# Editing a nanobody against a YCII-related domain-containing protein

The target, a YCII-related domain-containing protein from an unclassified Amycolatopsis: MRYLLTLHMNPTLWGTLTDDQKNAVYEGHGDFIKLVTETGEMVETKALAEPATTKTVQVKDGVAQTKTGGYVESEAFLCGYYVVDVESEDRAVELAAKIPDAQYTAVEVRQVVHEG

The starting nanobody, numbered sequentially along its chain: QVKLEESGGGLVQAGGSLRLSCAASGRTELFTSYGWFRQTPGKERELVAAISSDDGSTHYADSVKGRFTISRDNAKSTVYLQMNSLKPEDTAVYYCAARFLFYFGYYWGPGTQVTVSS

In silico complex, binder last:
Amino acid sequence: MRYLLTLHMNPTLWGTLTDDQKNAVYEGHGDFIKLVTETGEMVETKALAEPATTKTVQVKDGVAQTKTGGYVESEAFLCGYYVVDVESEDRAVELAAKIPDAQYTAVEVRQVVHEG
Amino acid sequence: QVKLEESGGGLVQAGGSLRLSCAASGRTELFTSYGWFRQTPGKERELVAAISSDDGSTHYADSVKGRFTISRDNAKSTVYLQMNSLKPEDTAVYYCAARFLFYFGYYWGPGTQVTVSS
Repeated sequence: MRYLLTLHMNPTLWGTLTDDQKNAVYEGHGDFIKLVTETGEMVETKALAEPATTKTVQVKDGVAQTKTGGYVESEAFLCGYYVVDVESEDRAVELAAKIPDAQYTAVEVRQVVHEG
Repeated sequence: QVKLEESGGGLVQAGGSLRLSCAASGRTELFTSYGWFRQTPGKERELVAAISSDDGSTHYADSVKGRFTISRDNAKSTVYLQMNSLKPEDTAVYYCAARFLFYFGYYWGPGTQVTVSS
């Protein structure tokens, strides 16, 4: 079963972290990638551009409208994800808890139900 | 622990060349890009050149296009800045920088001085 684990960056919170805490986050991602690569559970990971570069597009009365920023106002922004292939939802949740973002913001766990 | 160390700075005559090196250690597989920035006293750091870790695409400040080349050696986790046709205006402290996955600040080296005399 495949699960999307979504990562969120809170710029305000990030700015309060010490250099040691930031290094622990960097090392924690490295440790996580090594773990899921060695277990064969890693499918992919992507890092996204800065949230300030986000464009939201809507079409109203046939006219495309674009704004800078996310669709939903939030203190935290989607900054990347992992896709993992695991035996159960419980394993996906266990892996999400090992991602350092779970300690500072959150990791959302959502099943992939269709693959294109 | 992540560490960036610059080398290759120094004094050079106008029209001359220098090659800066940046040795990266630690979780270097987690870098999405490398960059060179420079700073003169009383000014903010300015981006000089950047290179993507994924596809090797590059970007240059207008003031250095055609004169500077950023490159990298994945096997050694080393990034280079070849600086040709140097001008006195290129005098600055040059900083190596790297961006980690998912996070938008730079990790910085301590910097190396480049001085271009007339």

All structures and changes in binding here come from computation, not experiment.

## L30K/F100S

The binder's Leu30, in CDR1, grazes the target's Tyr26, Gly30 and Ile33, while its Phe100, in CDR3, rests against Tyr26. Would you keep the L30K/F100S variant or drop it?

Prediction: Drop it; binding suffers. The variant has no reliable pose. Two polar replacements probably suit this partly hydrophobic helix face poorly, though their effects cannot be separated.

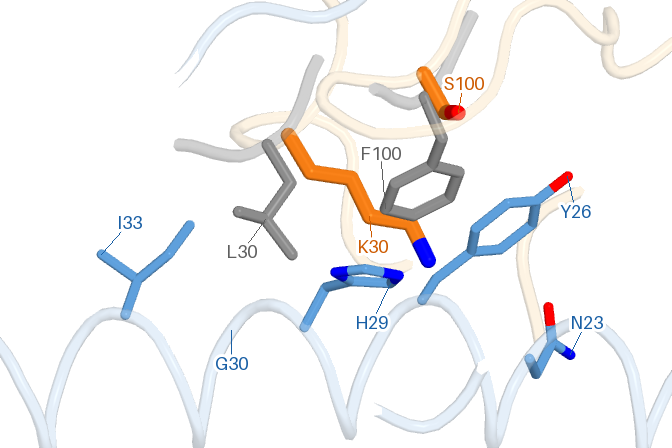
L30K/F100S near the target's Tyr26, Gly30 and Ile33, with old side chains gray, new ones orange and target residues blue. These views use one predicted model apiece and draw its polar contacts as dashes; only those that persist from model to model count as bonds in the text.

## T32I/L101G

The binder's Thr32, in CDR1, makes no lasting target contact, and its Leu101, in CDR3, touches the target's Ala47. Does T32I/L101G make the nanobody a weaker binder?

Prediction: Yes, weaker. Its placement becomes uncertain. Glycine may give up the Ala47 contact and loosen CDR3, but T32I could also contribute.

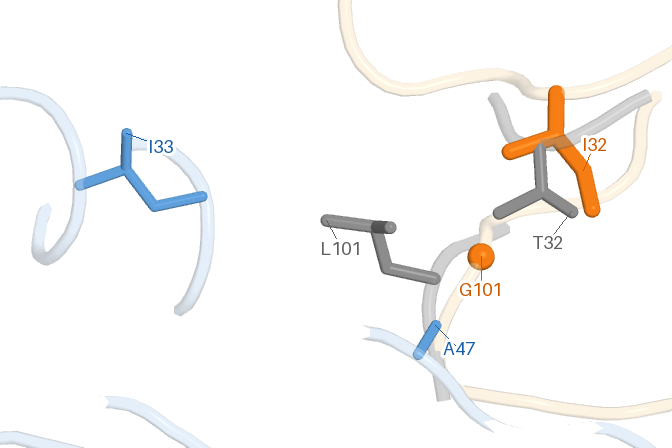
T32I/L101G with the target's Ile33 and Ala47.

## Y103A

The binder's Tyr103, in CDR3, packs against the target's Met9, Trp14, Val25 and His29, and hydrogen-bonds to His29 and Asp101. Should Y103A bind worse than the running best, still the starting design?

Prediction: No, about the same. Ala103 touches the target's Tyr26 instead, and the running best stands. The tyrosine seems dispensable here despite its many contacts.

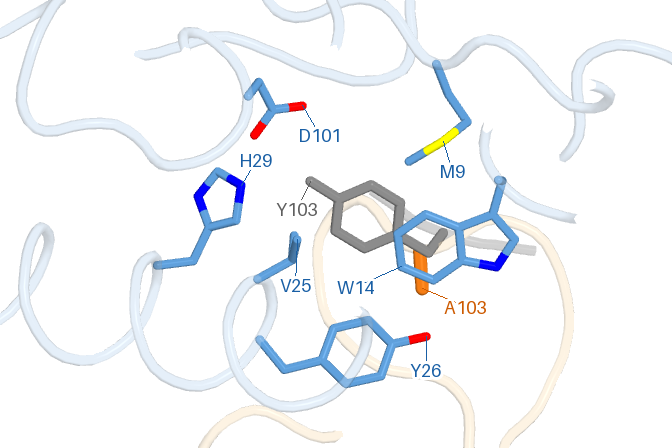
Y103A among the target's Met9, Trp14, Tyr26, His29 and Asp101.

## F102N/Y103V

Next to Tyr103, the binder's Phe102 lies against the target's strand residues Leu7, Ala47, Cys79, Gly80 and Tyr82, and against His29 on a helix. Does F102N/Y103V undermine what the running best does well?

Prediction: Yes, it undermines binding. No dependable pose emerges. Since position 103 tolerates alanine, polar Asn102 in a largely hydrophobic pocket is the likelier cause, although valine is untested alone.

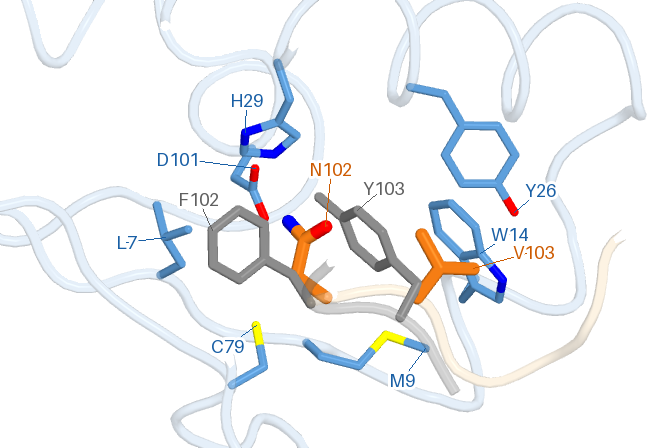
F102N/Y103V laid onto the earlier design's pose, near the target's Leu7, Met9, His29 and Cys79.

## L30M

Methionine replaces the binder's Leu30, which lightly brushes the target's Tyr26, Gly30 and Ile33. Is L30M a variant to keep or to drop?

Prediction: Either way; binding hardly shifts. Met30 settles against the target's His29 and Ile33, so a similar hydrophobic side chain apparently serves equally well. The running best retains leucine.

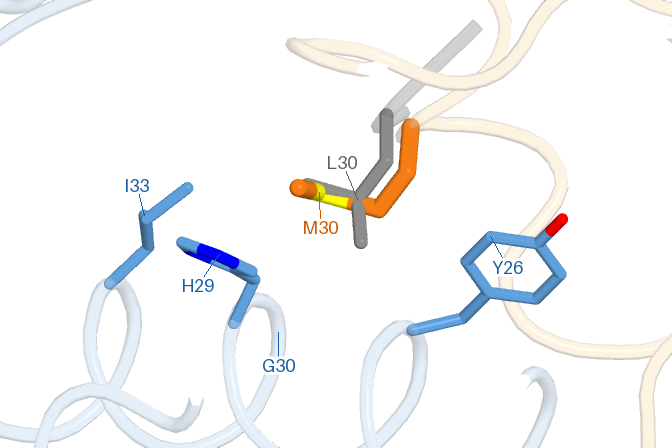
L30M beside the target's Tyr26, His29, Gly30 and Ile33.

## Y103N

Asparagine replaces the binder's Tyr103, the ring that hydrogen-bonds to the target's His29 and Asp101. Does Y103N weaken binding?

Prediction: No, binding is essentially unchanged. Asn103 meets the target's Glu50, the binder's Arg27 gains packing against the target's Asp31, and the binder's Phe104 forms a backbone hydrogen bond to the target's Trp14. These may offset the lost ring. The running best retains tyrosine.

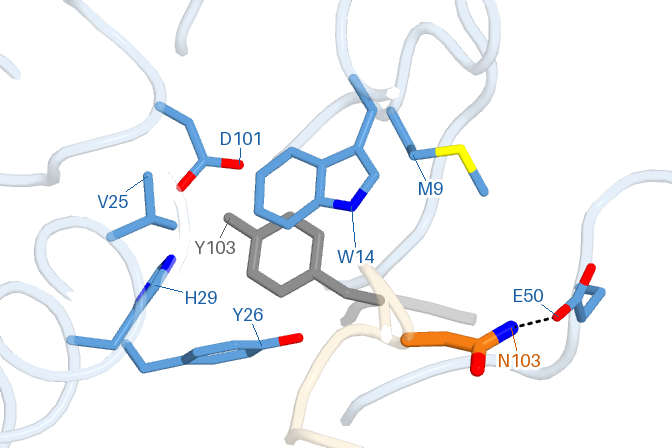
Y103N with the target's Trp14, His29, Glu50 and Asp101.

## L30S

Serine takes the place of the binder's Leu30, at the edge of the target's Tyr26, Gly30 and Ile33. Would you expect L30S to bind worse than the running best?

Prediction: Yes, worse. The pose is no longer well defined. With methionine tolerated and serine not, position 30 seems to need hydrophobic bulk despite its light contact.

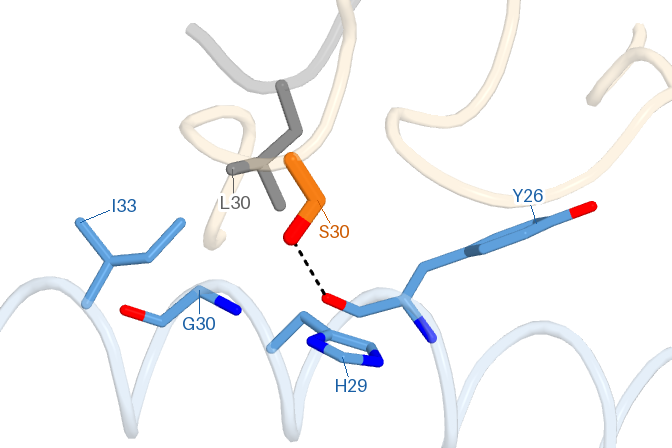
L30S near the target's Tyr26, Gly30 and Ile33.

## F102R

Arginine replaces the binder's Phe102 in the pocket around the target's Leu7, Ala47 and Cys79. Does F102R undercut the running best?

Prediction: Yes, binding weakens. The variant cannot be placed with confidence. Arginine probably fits the ring's space poorly, and burying its charge would be costly.

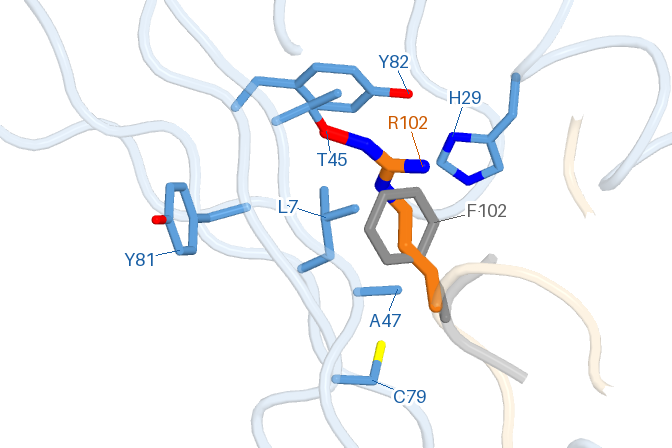
F102R among the target's Leu7, His29, Ala47, Cys79 and Tyr82.

## F102M/F104I

The binder's Phe102 occupies the pocket, while its Phe104, also in CDR3, touches the target's Met9, Ala49, Glu50, Pro51 and Cys79. Would you keep or drop F102M/F104I?

Prediction: Drop it; binding suffers. No clear pose results. Both replacements are hydrophobic, suggesting that aromatic shape or size matters at one or both positions.

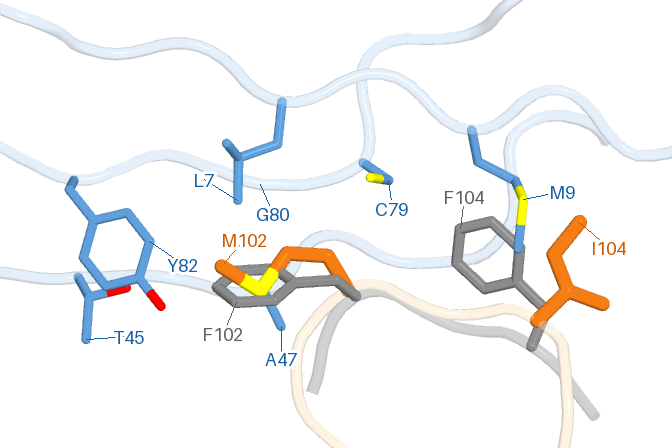
F102M/F104I near the target's Leu7, Met9, Ala47 and Cys79.

## F102T

Threonine replaces the binder's Phe102, whose ring reaches the target's Leu7, His29 and Tyr82. Does F102T make a weaker binder?

Prediction: Yes, weaker. The binding arrangement is uncertain. Short and partly polar, threonine probably cannot fill the pocket as phenylalanine does.

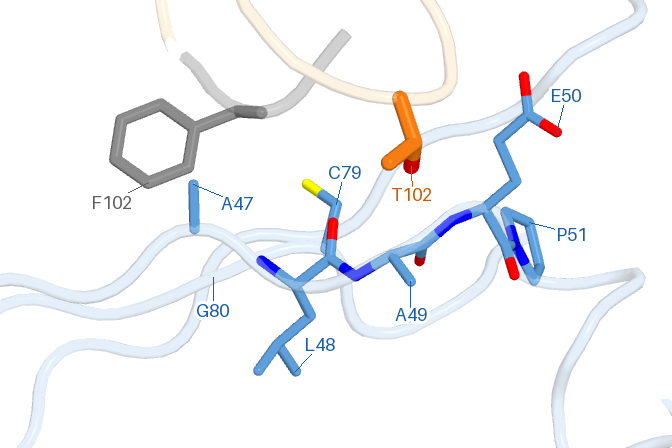
F102T laid onto the earlier design's pose, with the target's Ala47, Glu50, Cys79 and Gly80.

## G105S

The binder's Gly105, in CDR3, has no persistent contact with the target. Should G105S bind worse than the running best?

Prediction: No, it should bind better. Ser105 hydrogen-bonds to the target's Trp14 and Tyr26 and packs against Trp14, its small hydroxyl apparently well matched to the polar groups on those rings.

The binder's Arg27 also gains a hydrogen bond to the backbone of the target's Glu27. The binder's Leu30 and Tyr103 gain packing on the target's Tyr26 and Cys79, respectively, while its Phe104 leaves the target's Met9. G105S joins the running best.

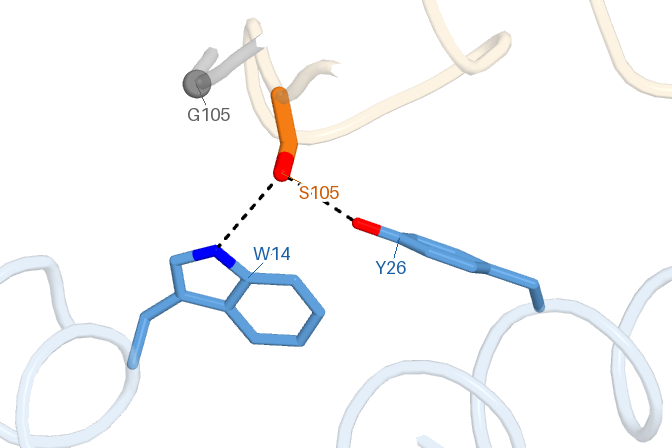
G105S beside the target's Trp14 and Tyr26.

## L30R/F100Y

The binder's Leu30 now rests on the target's Tyr26 and Gly30, and its Phe100 on Tyr26 and His29. Does L30R/F100Y undermine the running best?

Prediction: Yes, it undermines binding. There is no trustworthy pose. A charge at position 30 would conflict with its apparent hydrophobic preference, but the added hydroxyl at 100 may also interfere.

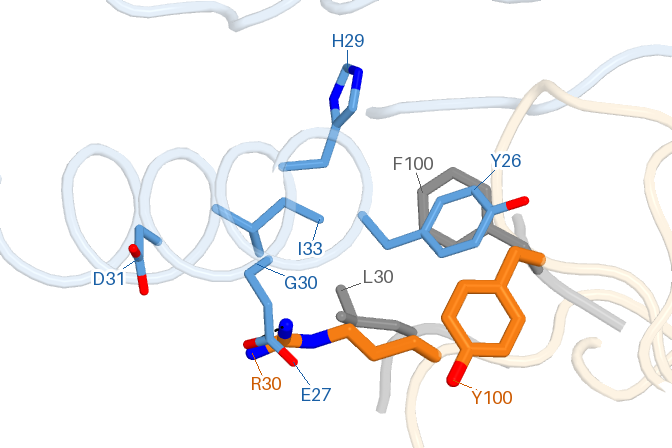
L30R/F100Y near the target's Tyr26, His29, Gly30 and Ile33.

## L101M

In the running best, the binder's Leu101 only skims the target's Ile33 and Ala47. Would you keep L101M or drop it?

Prediction: Keep it; binding improves. Met101 packs against Ala47, although the binder's Leu30 loses its packing on the target's Tyr26. The flexible, unbranched side chain may reach the strand more comfortably. L101M is carried forward with G105S.

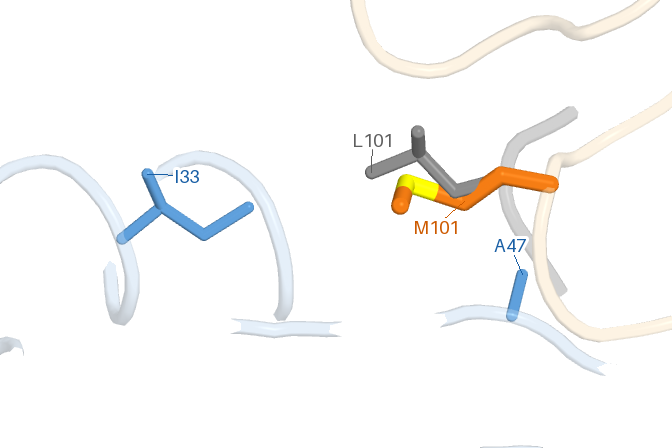
L101M with the target's Ile33 and Ala47.

## E29F/T32N

Neither Glu29 nor Thr32, both in the binder's CDR1, holds a steady contact with the target. Does E29F/T32N make the nanobody a weaker binder?

Prediction: No, a stronger one. Neither new residue contacts the target consistently, but the binder's framework Val2 gains packing on the target's Asn23, Tyr26 and Glu27. The binder's Arg27 loses its salt bridge and hydrogen bond to Glu27, and its Leu30 leaves the target's Gly30.

The contacts give no direct explanation, though CDR1 may be reshaped. Both edits enter the running best, and neither can be credited alone.

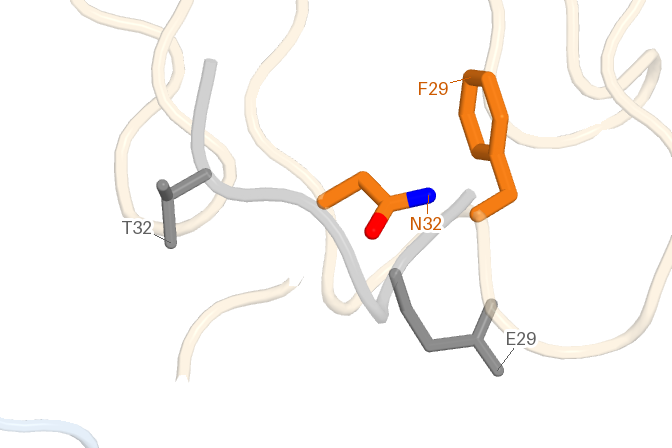
E29F/T32N, with no target residue close enough to be drawn.

## S105G

The binder's Ser105, hydrogen-bonded to the target's Trp14 and Tyr26, returns to glycine. Should S105G bind worse than the running best?

Prediction: Yes, far worse. Gly105 makes no stable contact, supporting the idea that serine's hydrogen bonds anchor the loop. The binder's Arg27 also moves away from the target's like-charged Lys34.

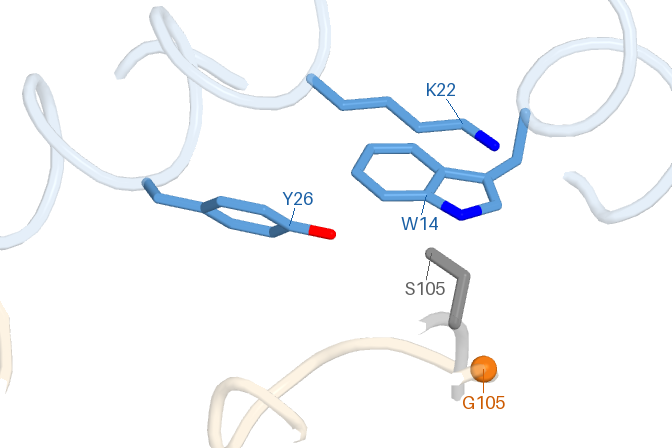
S105G near the target's Trp14, Lys22 and Tyr26.

## F100I/F102M

The binder's Phe100 lies against the target's Tyr26 and His29, and its Phe102 fills the pocket by Leu7 and Cys79. Does F100I/F102M undermine what the running best does well?

Prediction: Yes, severely. No convincing pose remains. As with F102M/F104I, hydrophobic character alone seems insufficient to replace two rings, but neither edit is isolated.

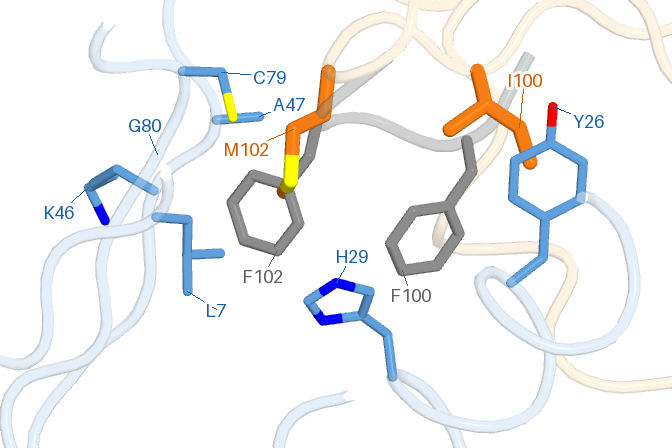
F100I/F102M among the target's Leu7, Tyr26, His29, Ala47 and Cys79.

## Y103P

The binder's Tyr103 now touches the target's Met9, Trp14, Val25, Tyr26 and His29, and still hydrogen-bonds to His29 and Asp101. Keep Y103P or drop it?

Prediction: Drop it; binding suffers greatly. The pose becomes unreliable. Alanine and asparagine are tolerated in the starting design, so proline's constrained backbone is a likelier cause than the missing ring, though tyrosine may matter more in this design.

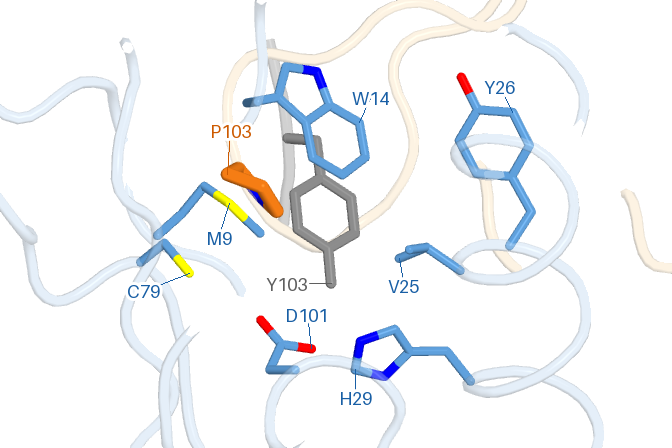
Y103P with the target's Met9, Trp14, His29 and Asp101.

## S105A

Alanine replaces the binder's Ser105, whose hydrogen bonds reach the target's Trp14 and Tyr26. Does S105A make a weaker binder?

Prediction: Yes, much weaker. Ala105 holds no steady contact. The binder's Val2 loses a backbone hydrogen bond to the target's Glu27, while its Arg27 leaves the target's Lys34 and regains the Glu27 salt bridge. Alanine is essentially serine without the hydroxyl, which points to that group as the important feature.

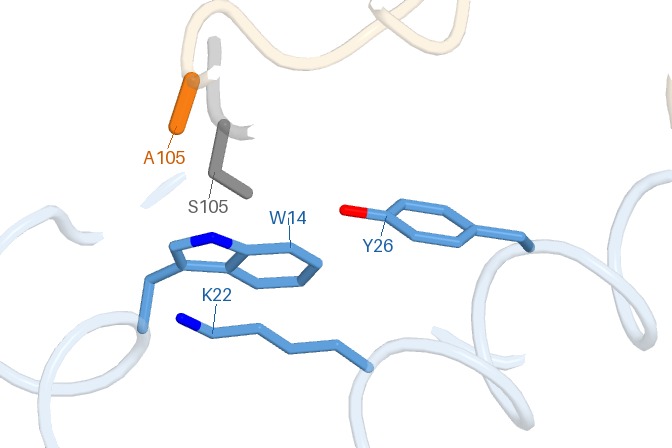
S105A near the target's Trp14, Lys22 and Tyr26.

## F31I

The binder's Phe31, in CDR1, packs against the target's Ile33. Should F31I bind worse than the running best?

Prediction: Yes, worse. Ile31 has no lasting contact, perhaps because it is too short. The binder's Phe29 moves onto the target's Gly30 and Ile33, and its Arg27 hydrogen-bonds to the backbone of the target's Glu27. However, the binder's Val2 loses that backbone's partner residue as a hydrogen-bond contact, along with its packing on the target's Asn23 and Tyr26.

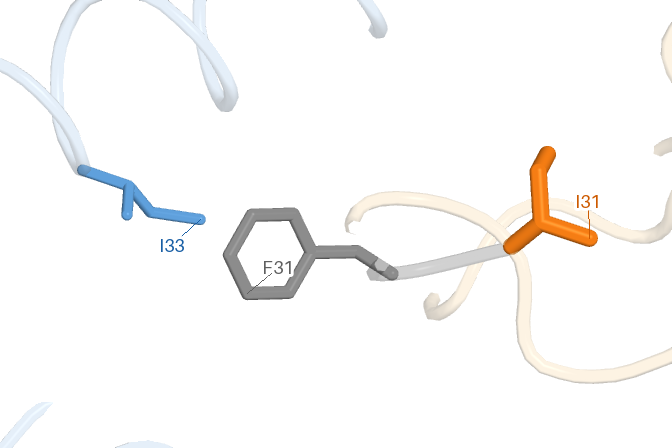
F31I beside the target's Ile33.

## The final design

The best design overall carries E29F/T32N/L101M/G105S: QVKLEESGGGLVQAGGSLRLSCAASGRTFLFNSYGWFRQTPGKERELVAAISSDDGSTHYADSVKGRFTISRDNAKSTVYLQMNSLKPEDTAVYYCAARFMFYFSYYWGPGTQVTVSS

It is predicted to bind far better than the starting nanobody, with moderate confidence in the modelled interface.

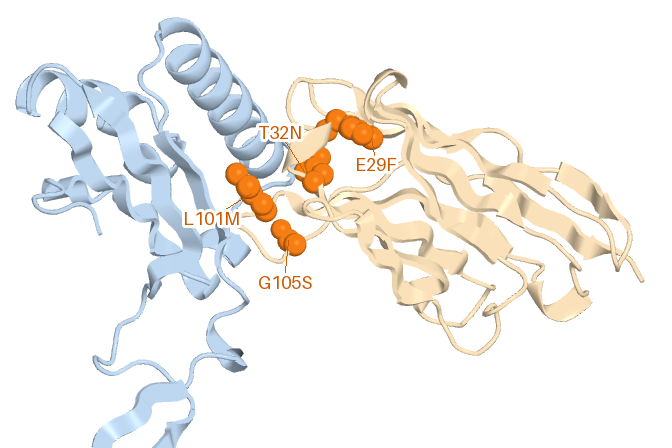
The final complex, with the target pale blue, the binder pale orange and side chains that differ from the start as orange spheres.

## What this target wants from a binder

The predictions favor an interface centred on the binder's CDR3. Phe102 fills the pocket formed by the target's Leu7, His29, Ala47, Cys79, Gly80 and Tyr82, and every variant replacing it fares worse. Ser105 supplies a small hydroxyl for the target's Trp14 and Tyr26, and methionine is preferred to leucine at 101, against the target's Ala47. The binder's Phe100 and Phe104 are reasonable to retain, though neither is tested alone. Position 103 appears more forgiving than its contacts suggest.

In CDR1, the predictions favor leucine or methionine at 30, phenylalanine at 31 against the target's Ile33, and Phe29 with Asn32 as a pair. The binder's Val2, Arg27 and Tyr107 add modelled contacts whose importance is untested.

The choices predicted to harm binding, and so to avoid, are small polar or charged side chains at 102, serine and probably charged residues at 30, isoleucine at 31, proline at 103, and loss of the hydroxyl at 105.